The target is a putative conserved secreted protein from an unclassified Synechococcus.

Target sequence: MNIKIILTSILSVAASTWLANPVHSFTSEINAIESVIENRVGTKVLWSNGHDLCKGDIYGFYNPEKDVVVMCQENHSFDYNELIGTLKHEGWHAVQHKCNNNKAALSDELIRKHMDSRTRNVLHNYPHKQHRSEAEARVVENIPTKNWISGVEFYCS

Starting minibinder, 64 residues: MEIYLYKKPRTEEQKERRKLLKEGLKALEKELKNGKGEFTDKEKRDRFLEFFHKAREKFKKKKK

Predicted complex (target, then binder):
Amino acid sequence: MNIKIILTSILSVAASTWLANPVHSFTSEINAIESVIENRVGTKVLWSNGHDLCKGDIYGFYNPEKDVVVMCQENHSFDYNELIGTLKHEGWHAVQHKCNNNKAALSDELIRKHMDSRTRNVLHNYPHKQHRSEAEARVVENIPTKNWISGVEFYCS
Amino acid sequence: MEIYLYKKPRTEEQKERRKLLKEGLKALEKELKNGKGEFTDKEKRDRFLEFFHKAREKFKKKKK
């Protein structure tokens, strides 16, 4: 049996499955991010059941004392990018806390360069000493998942 | 230690989607509480993600 024929048959079946079921792509991405948080950072991810801090417009938080990311699932709006963005945002706070001495990892220049006006406005709601760390988390929540994972692996080696 | 609350403003469409999500989550939590076996944290997450996907597809169809 020619190895090309065998590989072609296997790839054809896998490709058909992926194209026919977009749920696998979404679930796989969520699983990959959560796995990196739990296995590389060592932080637990909880999916909220009405947590007291999950009020109104709170999408999630990181609790450094308990070392837990909390997803405020009830406060999302059926947007895959919202869930993925929240995981990246909160997971990165765990990276900052556990792997970078509770400090933002990127330079002020990079954070400022990539920060948008909405982020600058929302920082008014945070204590001044949290501004750099929060701005960084809002910058990295938008990077592709592969780059986000590579960043976690670099800082939490 | 400081807790970082992730806040985001919502559009009117996002408010409507959230209302539907909250209603569905109450139903899902009631189902899990009824004790037809204990669910691990991962099983609860997986059921939420399945619900989230189904609700999103239903909401997309209503817009069209």

Every structure and change in binding here is computed by a prediction model, not measured.

What does changing the binder's tyrosine 6 to leucine do to the predicted strength of the complex? Nothing notable, so the starting design remains the current lead. Tyr6 sits on the binder's strand, pairing its backbone with target Tyr59 and Gly60. Leucine keeps that pairing and the packing against target Tyr59, Thr86 and His89, but gives up contact with Arg138 and Glu141, including a hydrogen bond to the latter. Binder Tyr4 gains backbone pairing with target Tyr62, which may compensate.

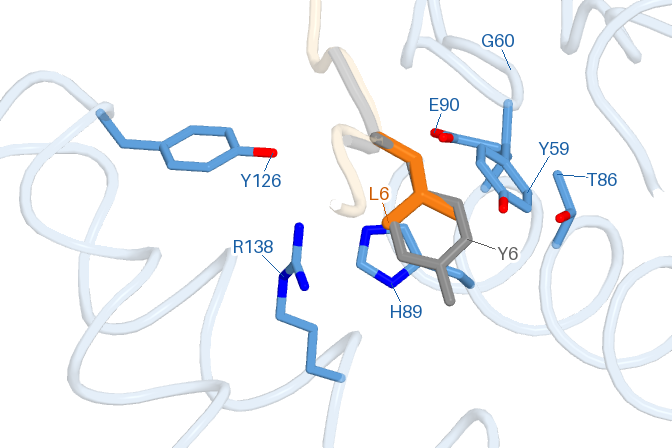
Tyrosine 6 to leucine, with the old side chain in gray, the new one in orange, and target residues including Tyr59, Thr86 and His89 in blue. Here and below, any dashes link polar atoms that lie close in one sampled model; the text counts only contacts that most of the models share.

How does predicted binding shift, if at all, when binder leucine 5 becomes asparagine? It shifts downward. From the strand, Leu5 rests against target Leu53, Ile58 and Phe61; with asparagine, the model cannot place the binder reliably. A polar amide is probably a poor partner for this greasy patch.

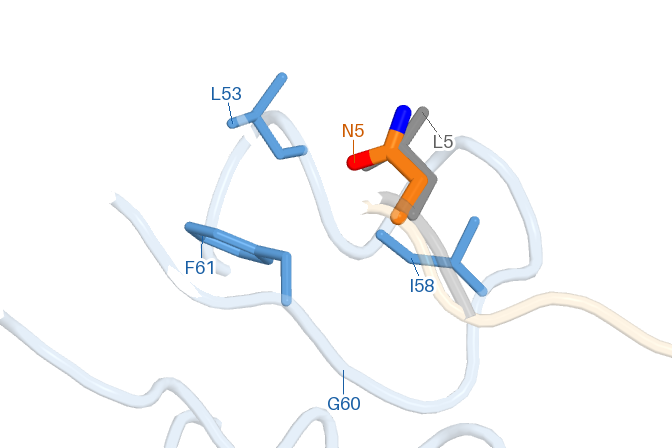
Leucine 5 to asparagine, beside target Leu53, Ile58 and Phe61.

Does changing arginine 45 to tyrosine, in the binder's second helix, gain or lose affinity? It is predicted to lose affinity. Arg45 forms a salt bridge with target Glu34, hydrogen-bonds to Asn31 and lies against Trp47. The variant has no dependable docked structure, perhaps because a neutral ring cannot replace the charge pairing.

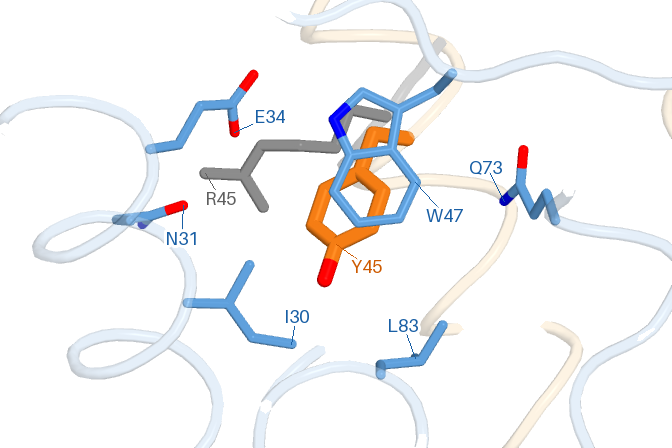
Arginine 45 to tyrosine, with target Asn31, Glu34 and Trp47.

Would one expect weaker binding after changing binder lysine 7 to asparagine, arginine 45 to proline and phenylalanine 52 to aspartate? Yes, weaker binding is expected. In the current lead, loop residue Lys7 touches target Asp57 and Ile58, while Phe52, on the second helix, nestles among target Phe26, Phe78, Tyr80 and Leu83. The variant's placement is uncertain. Burying a charge there could be costly, as could trading Arg45's salt bridge for a helix-breaking proline, but this step cannot separate the causes.

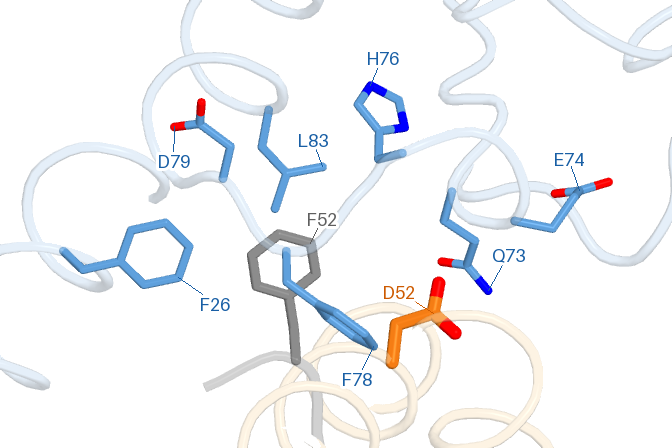
Phenylalanine 52 to aspartate, overlaid on the earlier design's pose, near target Phe26, Phe78 and Leu83.

Does changing binder arginine 10 to valine, arginine 17 to tyrosine and phenylalanine 48 to leucine undermine the current lead? Yes, it undermines predicted binding. Arg10 reaches from a loop to hydrogen-bond with the target backbone at Gly56 and Asn75. Arg17, on the first helix, meets target Ser77 and Phe78, and Phe48, on the second, meets target Trp47, Gln73 and Leu83. No convincing complex emerges with all three replaced, and any of them could be responsible.

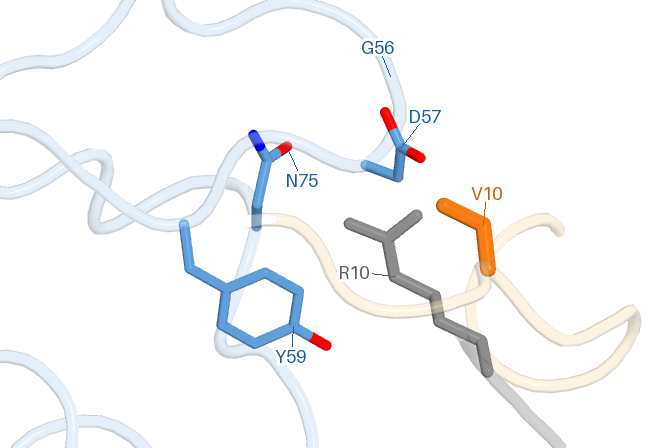
Arginine 10 to valine, with target Gly56, Asp57, Tyr59 and Asn75.

If the bar is matching the current lead, does changing only arginine 10 to glutamine clear it? No, it is predicted to fall short. Glutamine can donate hydrogen bonds, yet the model no longer settles on a binding arrangement. Arginine's reach and positive charge may both matter for engaging the target backbone at Gly56 and Asn75.

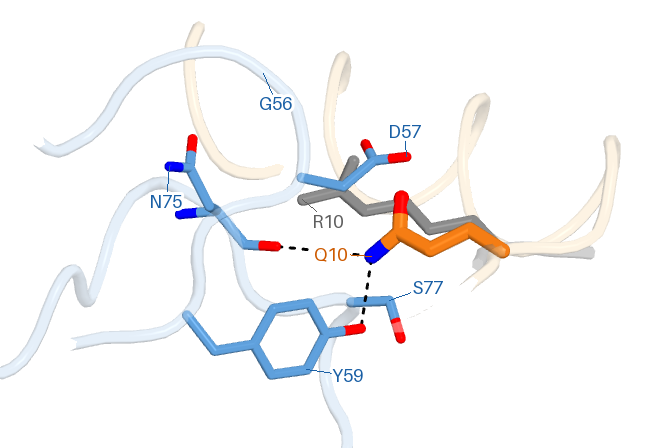
Arginine 10 to glutamine, near target Gly56, Asp57 and Asn75.

What happens to the complex on changing binder tyrosine 6 to tryptophan, phenylalanine 48 to methionine and phenylalanine 52 to valine? It is predicted to weaken. The new contacts are too uncertain to read. Tryptophan may crowd the site by target His89 and Arg138, or the second helix may miss its rings around target Leu83; neither effect is isolated here.

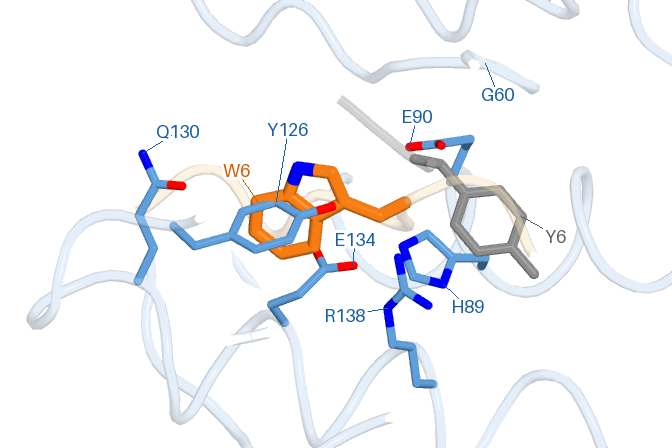
Tyrosine 6 to tryptophan, overlaid on the earlier design's pose, among target His89, Glu90, Tyr126 and Arg138.

Does predicted binding move when leucine 20 becomes isoleucine in the binder's first helix? It stays about level, and the substitution is not kept. Either side chain touches target Phe78, suggesting that this contact tolerates different branching. Binder Glu29 also picks up a contact with target Asn49, without evident benefit.

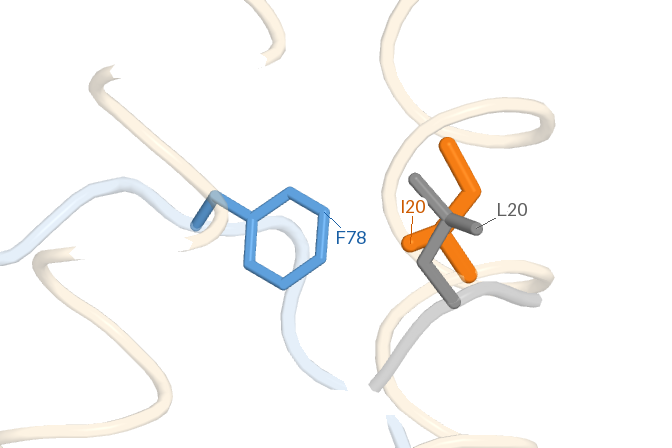
Leucine 20 to isoleucine, next to target Phe78.

Is affinity gained or lost by changing binder phenylalanine 48 to proline? It is lost, according to the prediction. Phe48 fills space against target Trp47, Gln73 and Leu83, whereas the variant cannot be docked with any assurance. Proline removes the ring and lacks the backbone amide hydrogen that a helix uses, so both packing and fold may suffer.

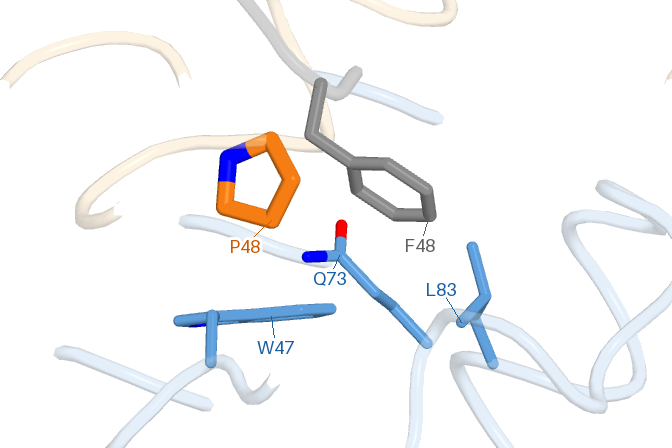
Phenylalanine 48 to proline, facing target Trp47, Gln73 and Leu83.

Would one anticipate poorer binding from changing binder tyrosine 6 to histidine? Yes, poorer binding is anticipated. Tyrosine's fit against target Tyr59, Thr86 and His89 gives way to an unresolved interface. Since leucine is tolerated here, the likely problem is histidine's more polar ring, rather than the missing hydroxyl.

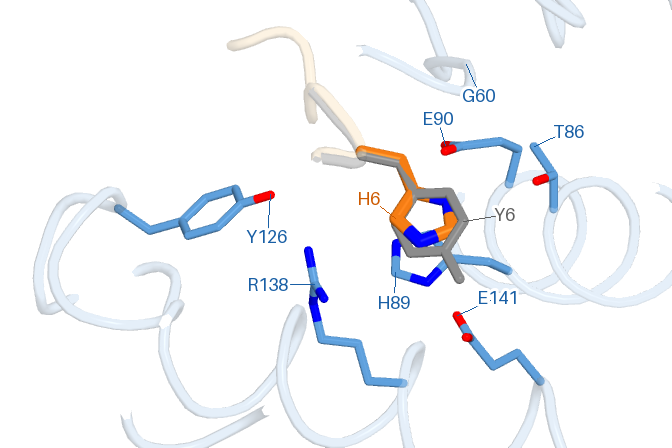
Tyrosine 6 to histidine, with target Thr86, His89, Arg138 and Glu141.

Does changing binder arginine 18 to glutamate, phenylalanine 52 to glutamine and histidine 53 to alanine erode what the current lead does well? Yes, predicted binding suffers. Arg18, on the first helix, hydrogen-bonds to target Asn75. On the second, His53 hydrogen-bonds to target Tyr80 and touches Val23, next to the hydrophobic seat of binder Phe52. The variant finds no clear position, and the charge reversal or the loss of either ring could contribute.

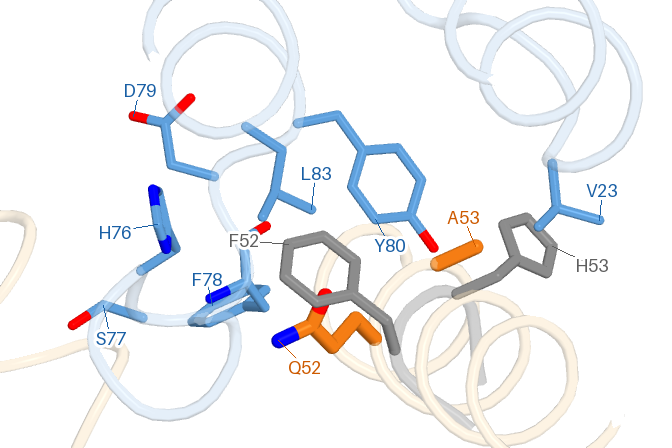
Phenylalanine 52 to glutamine and histidine 53 to alanine, near target Val23, Phe78, Tyr80 and Leu83.

Is a binder that changes leucine 5 to asparagine, arginine 10 to leucine and arginine 56 to histidine at least as good as the current lead? No, it falls short in the prediction. Arg56, on the second helix, lies against target Phe78 and Tyr80 and hydrogen-bonds to the Phe78 backbone. The variant's geometry is unreliable, and because Asn5 is already unfavorable alone, this step says little about the other substitutions.

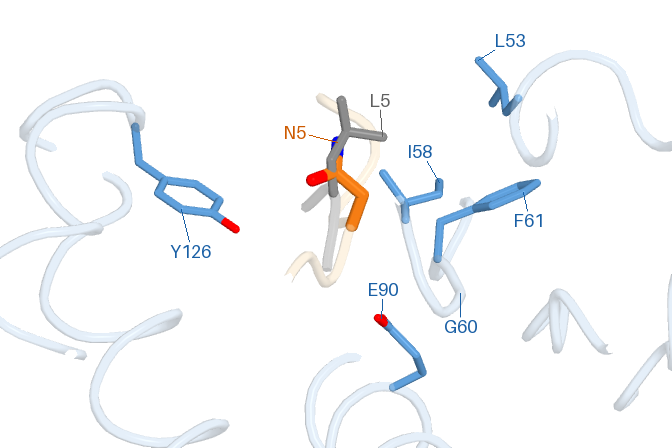
Leucine 5 to asparagine, with target Leu53, Ile58, Phe61 and Tyr126.

What does changing binder arginine 10 to methionine do to the complex? It weakens the modelled interaction. Methionine is long and flexible, but its side chain cannot donate hydrogen bonds to target Gly56 and Asn75, and no trustworthy interface remains. Together with the glutamine result, this suggests that neither length nor polarity alone replaces arginine.

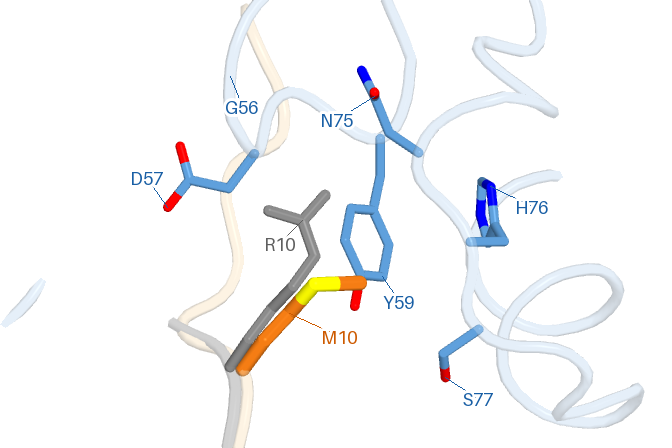
Arginine 10 to methionine, beside target Gly56, Asp57 and Asn75.

Which way, if any, does predicted binding shift when binder leucine 5 becomes phenylalanine? It shifts upward, and this variant becomes the current lead. Phe5 keeps leucine's contacts with target Leu53, Ile58 and Phe61, along with the backbone hydrogen bond to Tyr126. The larger ring plausibly covers the hydrophobic patch more fully, consistent with asparagine's poor showing. Along the strand, binder Tyr4 gains backbone pairing with target Tyr62, and binder Tyr6 a backbone hydrogen bond to target Glu90, though binder Glu2 and Gln14 lose some packing.

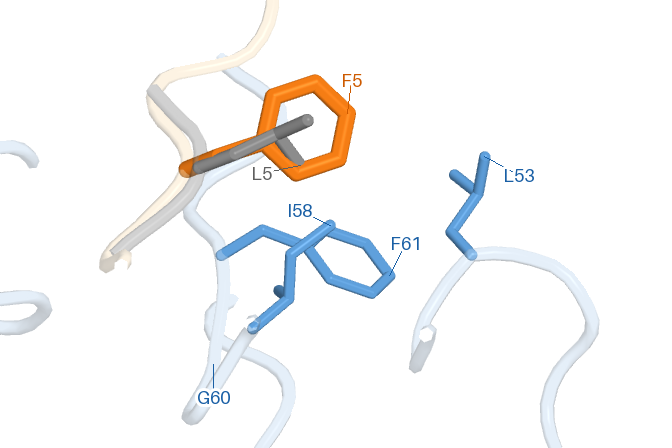
Leucine 5 to phenylalanine, beside target Leu53, Ile58 and Phe61.

With Phe5 in place, does changing binder leucine 21 to isoleucine gain or lose affinity? It loses predicted affinity, so Leu21 stays. In the current lead, this first-helix leucine touches target Phe78; isoleucine touches both Phe78 and Ser77. Those contacts do not explain the loss, although isoleucine's branching near the backbone is generally less comfortable in a helix.

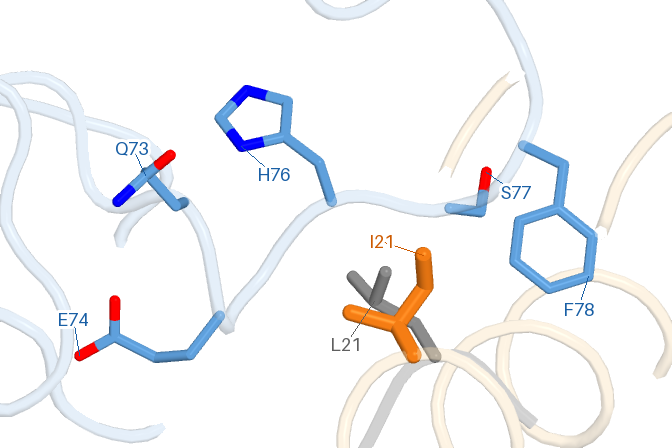
Leucine 21 to isoleucine, with target His76, Ser77 and Phe78.

Should one expect weaker binding from changing binder isoleucine 3 to glycine, phenylalanine 39 to serine and phenylalanine 48 to tyrosine? Yes, far weaker binding is expected. In the current lead, loop residue Ile3 contacts target Phe61 and Asn63, and Phe39, in another loop, contacts target Leu46, Ser48, His51 and Val70. Binder Phe48 meets target Gln73. The model cannot firmly locate the variant. Stripping hydrophobic side chains from the loops is a plausible cause, but the added hydroxyl may also matter.

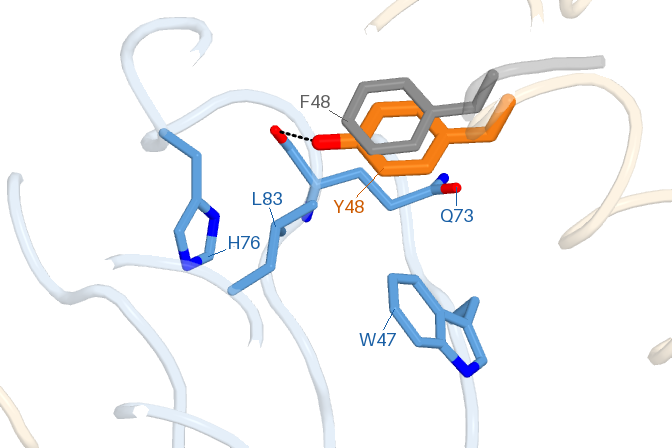
Phenylalanine 48 to tyrosine, near target Trp47, Gln73, His76 and Leu83.

Does changing binder glutamate 2 to alanine, tyrosine 6 to phenylalanine and phenylalanine 52 to tyrosine undermine the current lead? No, it builds on it with a large predicted gain, and all three substitutions are kept. Near the binder's N terminus, Ala2 gives up glutamate's hydrogen bond to target Gln130 and only grazes the surface. Phe6 preserves the strand pairing and ring packing but loses hydrogen bonds to target Glu90 and Glu141. Tyr52 stays against target Phe78 and Leu83 and adds hydrogen bonds to the backbone of Phe78 and Asp79.

Elsewhere, binder Lys8 forms a salt bridge with target Glu141, and binder Arg10 with target Asp57, while their respective hydrogen bonds to the backbone of Asp57 and Gly56 disappear. Removing a hydroxyl at position 6 may free Glu141 for the lysine, and adding one at 52 may anchor the helix, but no substitution can be credited alone.

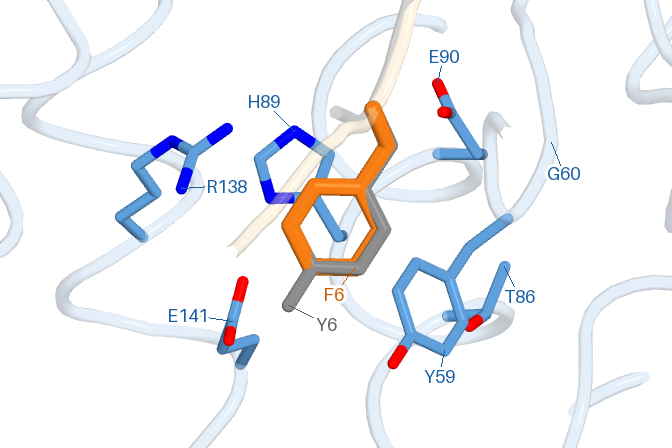
Tyrosine 6 to phenylalanine, among target Tyr59, Thr86, His89, Arg138 and Glu141.

The best design overall carries Ala2, Phe5, Phe6 and Tyr52, and is predicted to bind far better than the start, with a confidently modelled interface: MAIYFFKKPRTEEQKERRKLLKEGLKALEKELKNGKGEFTDKEKRDRFLEFYHKAREKFKKKKK

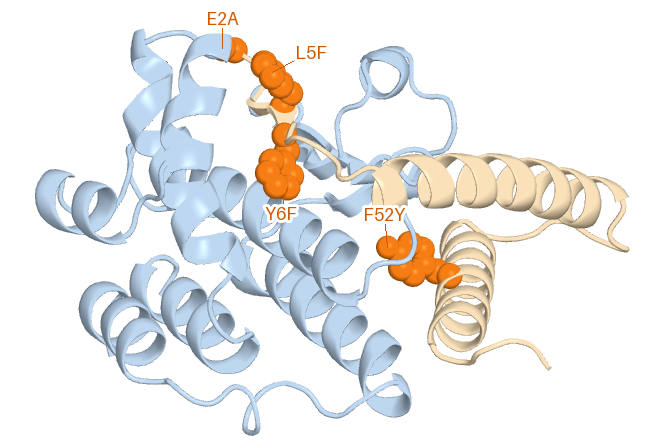
The whole final complex, with the target pale blue, the binder pale orange and the side chains that differ from the start as orange spheres.

Against this target, the predictions favor a binder strand that pairs with target Tyr59, Gly60 and Tyr62 and presents hydrophobic side chains. Binder position 5 prefers phenylalanine, the only substitution to help on its own, which ends up against target Ile58 and Tyr126. Position 6 accepts tyrosine or leucine, and phenylalanine in the best combination.

They also favor positive charges facing the target's acids: binder Lys8 by Glu141, Arg10 by Asp57 and Arg45 by Glu34, with single substitutions supporting both arginines. On the binder's helices, Leu21, Phe48 and Tyr52 cover the surface around target Trp47, Phe78 and Leu83. An aromatic ring that can also hydrogen-bond appears to suit position 52, although that evidence comes only from combined substitutions.

The predictions argue against asparagine at binder position 5, histidine at 6, isoleucine at 21, proline in the second helix, and giving up the arginine at 10 or 45.